# Fitting a nanobody to a DUF905 domain

The site on this DUF905 domain-containing protein from Enterobacteriaceae poses a mixed chemical problem. Its strands and loops carry aromatic rings alongside charged side chains, so a binder must cover oily surface without stranding polar groups away from water.

The target sequence is: MTAQKEKGKSLLPAGPFTRQQAEYVTAAYRNIFIEDDQGSHFRLALRDADGRILWRAWNFEPEAGTGLNAYIRDYGIQQGPLSLPRS

The starting nanobody (VHH) is: EVQLQASGGGFVQPGGSLRLSCAASGYGFSSYMIGWFRQAPGKEREFVSAIGSGSSRKTYYADSVKGRFTISRDNSKNTVYLQMNSLRAEDTATYYCAPLGSPRYYVGYDDDAYWGQGTQVTVSS

The predicted pose of the binder on its target:
Amino acid sequence: MTAQKEKGKSLLPAGPFTRQQAEYVTAAYRNIFIEDDQGSHFRLALRDADGRILWRAWNFEPEAGTGLNAYIRDYGIQQGPLSLPRS
Amino acid sequence: EVQLQASGGGFVQPGGSLRLSCAASGYGFSSYMIGWFRQAPGKEREFVSAIGSGSSRKTYYADSVKGRFTISRDNSKNTVYLQMNSLRAEDTATYYCAPLGSPRYYVGYDDDAYWGQGTQVTVSS
């Protein structure tokens, strides 16, 4: 299952997610990290500017993507290139 | 809201066994996936094992403990167990249990408060 790509939509499936899906999310948002990476098991964490975790979930949790997608929508900071011509 | 307390740690020689207990108080124990985590001095807390809620009770293990540790739960006693066999020096750590998927667990503001006191496991010859 590849990560869903699109503007501000769900990036993860509602339940468990894969490493490839997690890597897509961390590449798209600068405040989301893969942590406690033990190979087959790891978590995604969304952090604030002070480094505090705003939300986290393990890749195997039954509703992992549902909670993460909601917090990414509300608190994710996209990796945005500058628009050279003007928006 | 469920409160969890880990116990059962101790000193053991390499190759030995220990069984940890994670006892719940409060409300809602049977609804949560419960996880075991550990932290050695100077290292970040890492995942060890988890057991799901519901009838399926799926289990998950970190690669480093698979085959040596067994997680189980008894909802009638509001307790999760971690049977640790074939212990190694690398298993030395403070072990914590936590309810995964709980709204209070997800917010990181009081992250250390939700881990509780933990239980020390020391594996040394």

All structures and outcomes here come from computation, and none has been measured. Numbering runs sequentially along each chain, not by an antibody scheme. Every mutation is in the nanobody, and each candidate is compared with the reference, the best design so far.

## 1. G101Y + Y106E

In the binder's CDR3 loop, Gly101 grazes target Glu61 and Tyr106 grazes target Trp55. How would you describe the predicted impact of G101Y + Y106E on binding?

Negative, most likely. No reliable pose emerges, so there are no new contacts to explain the loss.

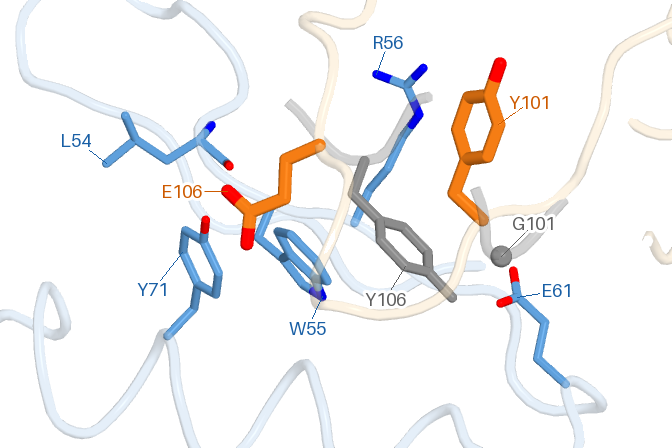
G101Y + Y106E overlaid on the reference pose near target Trp55 and Glu61, with old side chains gray, new ones orange and target residues blue. Only one of the repeated predictions is pictured each time, with dashes for its possible hydrogen bonds; the description keeps to bonds found in a majority of the models.

## 2. M33R + V107F

Met33 in CDR1 rests against target Phe60 and Pro62, while Val107 in CDR3 brushes target Leu54 and Tyr71. How does M33R + V107F change predicted affinity?

It probably lowers it. The complex is uncertain, though a charged arginine plausibly suits that nonpolar patch less than methionine does.

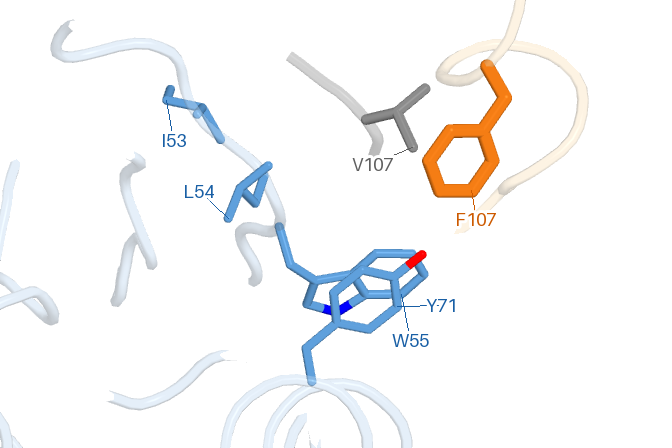
V107F overlaid on the reference pose near target Leu54, Trp55 and Tyr71.

## 3. A50Y + G101L

Ala50 in CDR2 sits against target Phe60, and Gly101 skims target Glu61. How does A50Y + G101L look for binding?

Poor; predicted binding deteriorates. The binder finds no dependable placement, perhaps because both mutations add bulk where there was little.

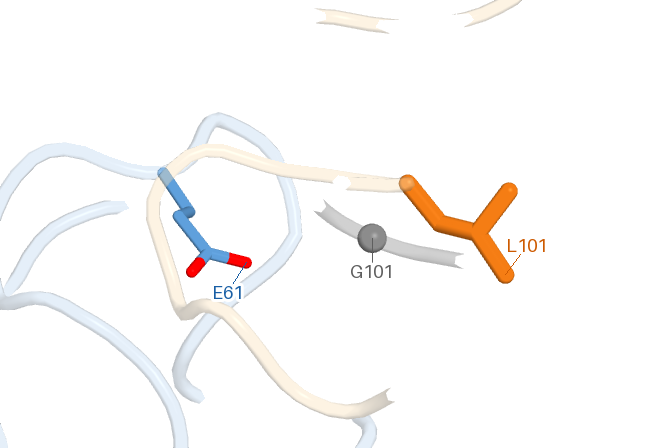
G101L overlaid on the reference pose beside target Glu61.

## 4. A50V + Y106K

Ala50 meets target Phe60, and Tyr106 lightly touches target Trp55. Should we expect A50V + Y106K to leave binding intact, or change it?

Change it, for the worse, by prediction. The pose is unresolved. Valine may crowd Phe60, but the lysine could equally be responsible.

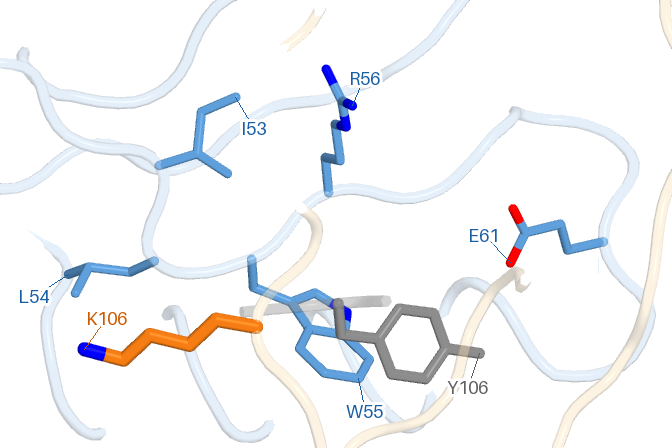
Y106K with target Trp55, Arg56 and Glu61.

## 5. G101H + Y106W

Gly101 and Tyr106 make only glancing contact with target Glu61 and Trp55, respectively. What is the predicted impact of G101H + Y106W?

Negative, most likely. Larger rings offer more surface in principle, but they yield no trustworthy complex here.

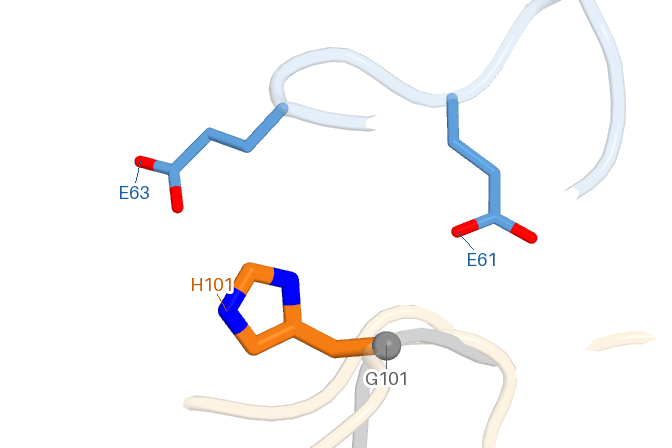
G101H with target Glu61 and Glu63.

## 6. L100R + G108Y

In CDR3, Leu100 lies against target Phe60, and Gly108 skims target Ile53, Leu54 and Arg56. How does L100R + G108Y change modelled affinity?

It probably lowers it. With the pose uncertain, one can only suspect the charge beside Phe60 or the loss of glycine's flexibility.

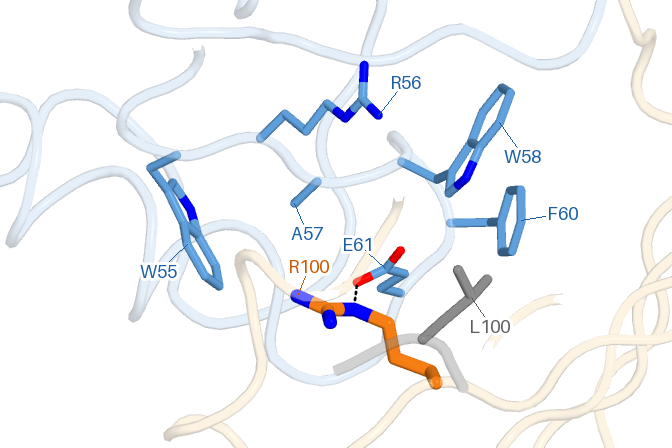
L100R with target Trp58, Phe60 and Glu61.

## 7. Y105N + D111N

Tyr105 brushes target Arg56, while Asp111, also in CDR3, has no lasting target contact. How does Y105N + D111N look?

Poor; computed binding weakens. No convincing pose results, and the sparse original contacts do not explain why.

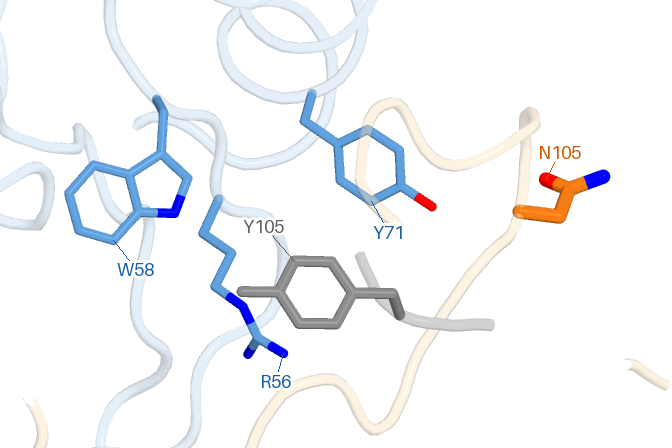
Y105N overlaid on the reference pose near target Arg56, Trp58 and Tyr71.

## 8. Y106N + D111Y

Tyr106 grazes target Trp55, and Asp111 has no steady partner. Should we expect Y106N + D111Y to leave binding intact, or change it?

Change it, for the better, according to the prediction. Asn106 packs against target Trp55, pairs backbone to backbone with target Arg56, and also hydrogen-bonds to that backbone and to target Glu61. Tyr111 leans on Arg56. A short amide may let the loop approach the strand closely, although the two mutations share the credit. Both enter the reference.

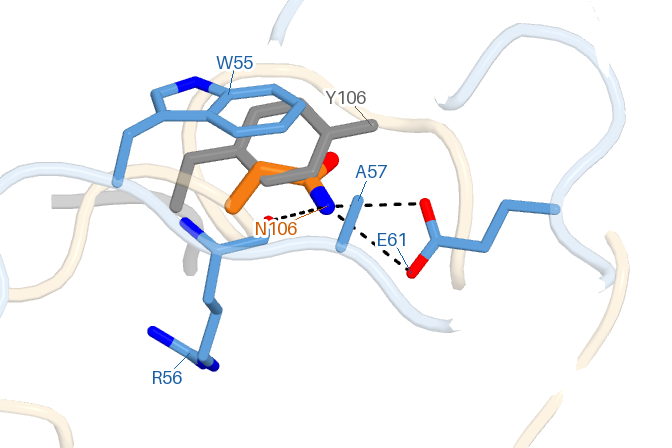
Y106N with target Trp55, Arg56, Ala57 and Glu61.

## 9. P103E + D110Q

In CDR3, Pro103 just reaches target Trp55, and Asp110 holds no consistent contact. How would you describe the predicted impact of P103E + D110Q?

Negative, most likely. The placement becomes unreliable. Proline may help shape the loop, but the contacts offer no clear reason.

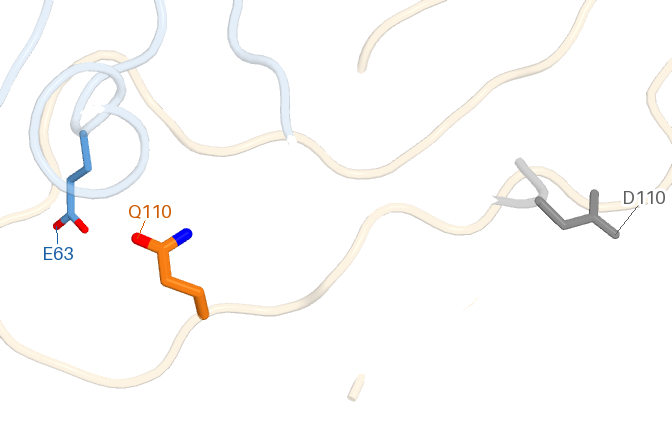
D110Q overlaid on the reference pose near target Glu63.

## 10. L100I + Y109D

Leu100 rests on target Phe60, while Tyr109 in CDR3 brushes target Arg52 and Ile53. How does L100I + Y109D change predicted affinity?

It probably raises it. Ile100 keeps Phe60 and also reaches target Glu61. Asp109 has no steady partner, and binder Tyr60 loses its packing on target His41. Isoleucine's branching may fit better, or the added negative charge may suit the target's arginines. Both mutations are carried forward.

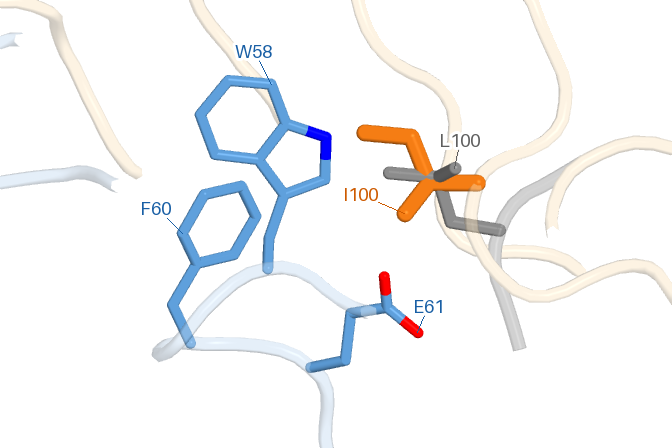
L100I with target Trp58, Phe60 and Glu61.

## 11. I100F + N106E

Ile100 contacts target Phe60 and Glu61, while Asn106 touches target Trp55 and pairs with the backbone of target Arg56. How does I100F + N106E look?

Very poor; predicted binding deteriorates sharply. Phe100 adds contact with target Trp58, and Glu106 forms salt bridges with target Arg43 and Arg56. But the pose shifts, position 106 gives up its backbone pairing, and both it and binder Val107 leave Trp55. The new contacts apparently cannot repay those losses.

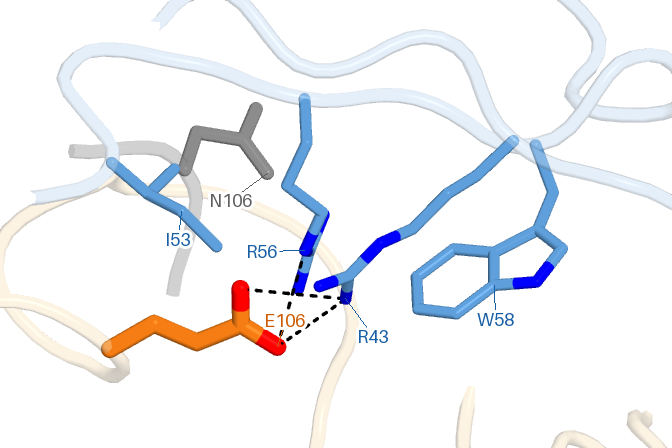
N106E with target Arg43, Arg56 and Trp58, the earlier binder overlaid on the new pose.

## 12. I100D + Y111T

Ile100 lies against target Phe60 and Glu61, and Tyr111 against target Arg56. Should we expect I100D + Y111T to leave binding intact, or change it?

Change it, much for the worse, by prediction. No credible pose remains. Aspartate would plausibly cover Phe60 poorly and repel Glu61.

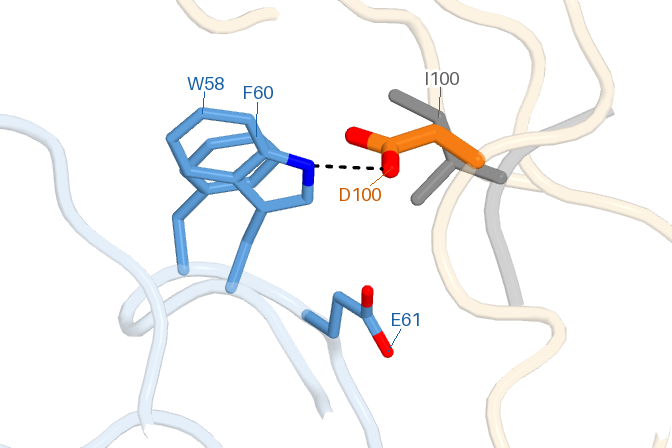
I100D with target Trp58, Phe60 and Glu61.

## 13. I100M + G101V

Ile100 packs against target Phe60 and Glu61, and Gly101 grazes the latter. What is the predicted impact of I100M + G101V?

Strongly negative, most likely, with the complex unresolved. Both replacements are nonpolar, which suggests that shape or backbone freedom matters here too.

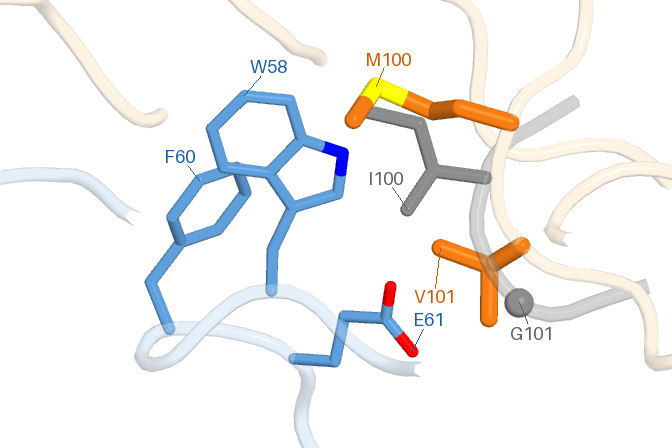
I100M + G101V with target Trp58, Phe60 and Glu61.

## 14. I100M + N106L

Ile100 meets target Phe60 and Glu61, and Asn106 lies along target Trp55 and Arg56. How does I100M + N106L change computed affinity?

It probably lowers it greatly, and no firm pose emerges. Leucine resembles asparagine in size but lacks its hydrogen-bonding amide. Methionine remains a suspect as well.

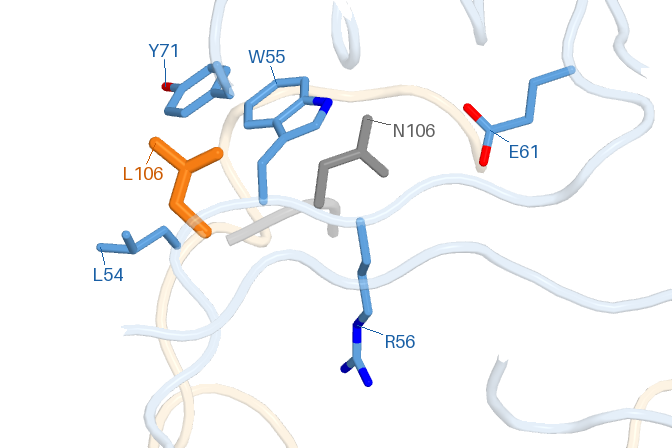
N106L overlaid on the reference pose near target Trp55, Arg56 and Glu61.

## 15. G101P + Y111Q

Gly101 skims target Glu61, and Tyr111 rests on target Arg56. How does G101P + Y111Q look?

Very poor; modelled binding falls steeply. Pro101 still only skims Glu61, and Gln111 loses Arg56, although binder Tyr61 gains a backbone hydrogen bond to target His41. These modest changes hardly explain so large a drop, but proline may constrain the loop unfavorably.

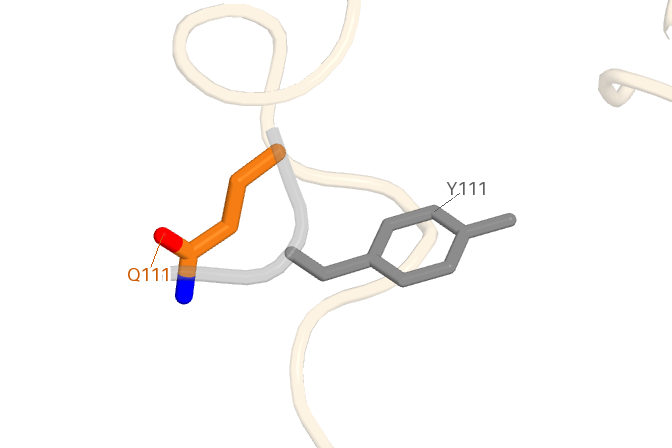
Y111Q, with the earlier binder overlaid on the new pose and no target residue close enough to draw.

## 16. I100Y + Y105W

Ile100 touches target Phe60 and Glu61, and Tyr105 now hydrogen-bonds to target Arg43 and Trp58. Should we expect I100Y + Y105W to leave binding intact, or change it?

Change it, much for the worse, the prediction says. The binder has no secure placement, and either enlarged side chain might crowd the interface.

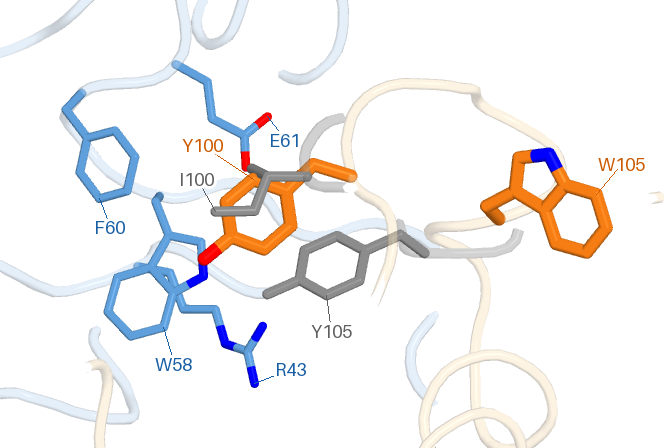
I100Y + Y105W with target Arg43, Trp58, Phe60 and Glu61.

## 17. G101F + Y111H

Gly101 brushes target Glu61, while Tyr111 leans on target Arg56. How would you describe the predicted impact of G101F + Y111H?

Negative, most likely. Phe101 gains no real contact, and His111 has no steady partner. The pose shifts, and binder Asn106 loses its packing on target Trp55 and its backbone pairing with Arg56, which may account for the decline.

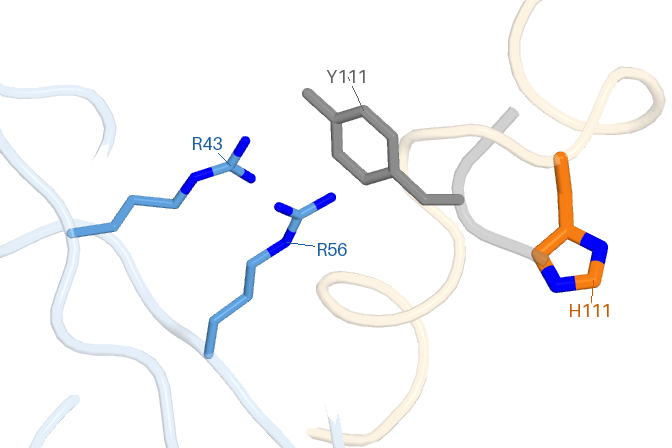
Y111H with target Arg43 and Arg56.

## 18. N106Y + G108P

Asn106 touches target Trp55 and pairs with target Arg56, while Gly108 now pairs backbone to backbone with target Ile53. How does N106Y + G108P change predicted affinity?

It probably lowers it greatly, leaving no reliable pose. Proline has no backbone NH to donate, and tyrosine restores the starting residue, so both may disturb pairing along the target.

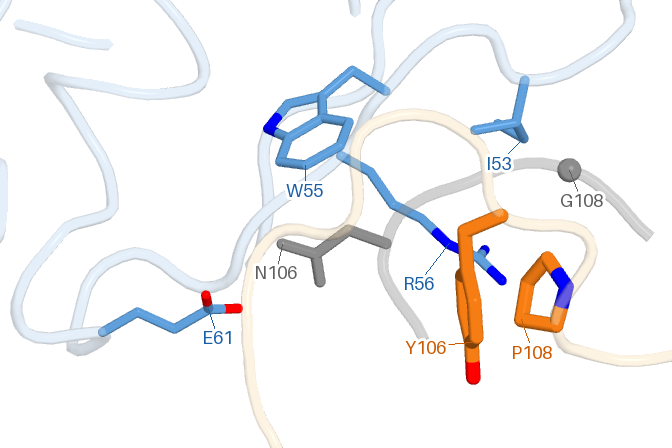
N106Y + G108P overlaid on the reference pose near target Ile53, Trp55 and Arg56.

## 19. Y105F + Y111D

Tyr105 hydrogen-bonds to target Arg43 and Trp58, and Tyr111 rests on target Arg56. How does Y105F + Y111D look?

Promising; predicted binding improves. Phe105 packs against Trp58, and the restored Asp111 has no steady contact. Binder Asp109 gains salt bridges with Arg43 and Arg56, and Asn106 regains its hydrogen bond to target Glu61. Removing the two tyrosines' contacts may free the arginines for Asp109. Both mutations are kept.

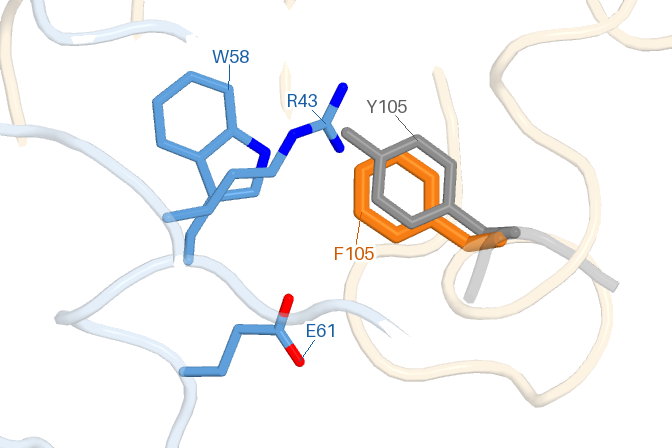
Y105F with target Arg43, Trp58 and Glu61.

## What this target wants

Candidate 19 is the best design, carrying L100I + Y105F + Y106N + Y109D. Its modelled interface is confident, and its predicted binding is far better than the start's.

Its sequence is: EVQLQASGGGFVQPGGSLRLSCAASGYGFSSYMIGWFRQAPGKEREFVSAIGSGSSRKTYYADSVKGRFTISRDNSKNTVYLQMNSLRAEDTATYYCAPIGSPRFNVGDDDDAYWGQGTQVTVSS

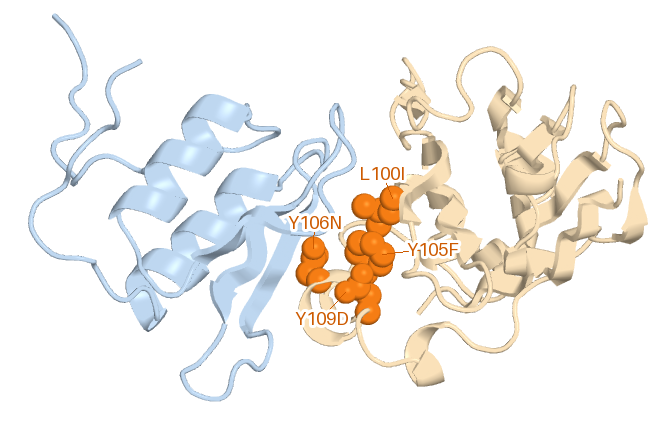
The final complex, with the target pale blue, the binder pale orange and side chains that differ from the start as orange spheres.

The predictions favor nonpolar cover for the target's Trp58 and Phe60. Binder Phe37, Phe47 and Phe105 meet Trp58, while Met33, Phe47, Tyr60 and Ile100 meet Phe60. Position 100 appears to suit a compact, branched aliphatic side chain.

Along target Trp55 and Arg56, they favor a small amide at binder position 106, backbone pairing, and valine at 107 against Trp55. An aspartate at 109 complements the target's Arg43 and Arg56, and position 111 needs no direct contact.

They disfavor replacing the binder's Gly101 or Gly108, enlarging Ala50, putting charge, aromatic rings or methionine at 100, and gaining salt bridges at the expense of backbone pairing. Since mutations always come in pairs, each single-position preference remains an inference.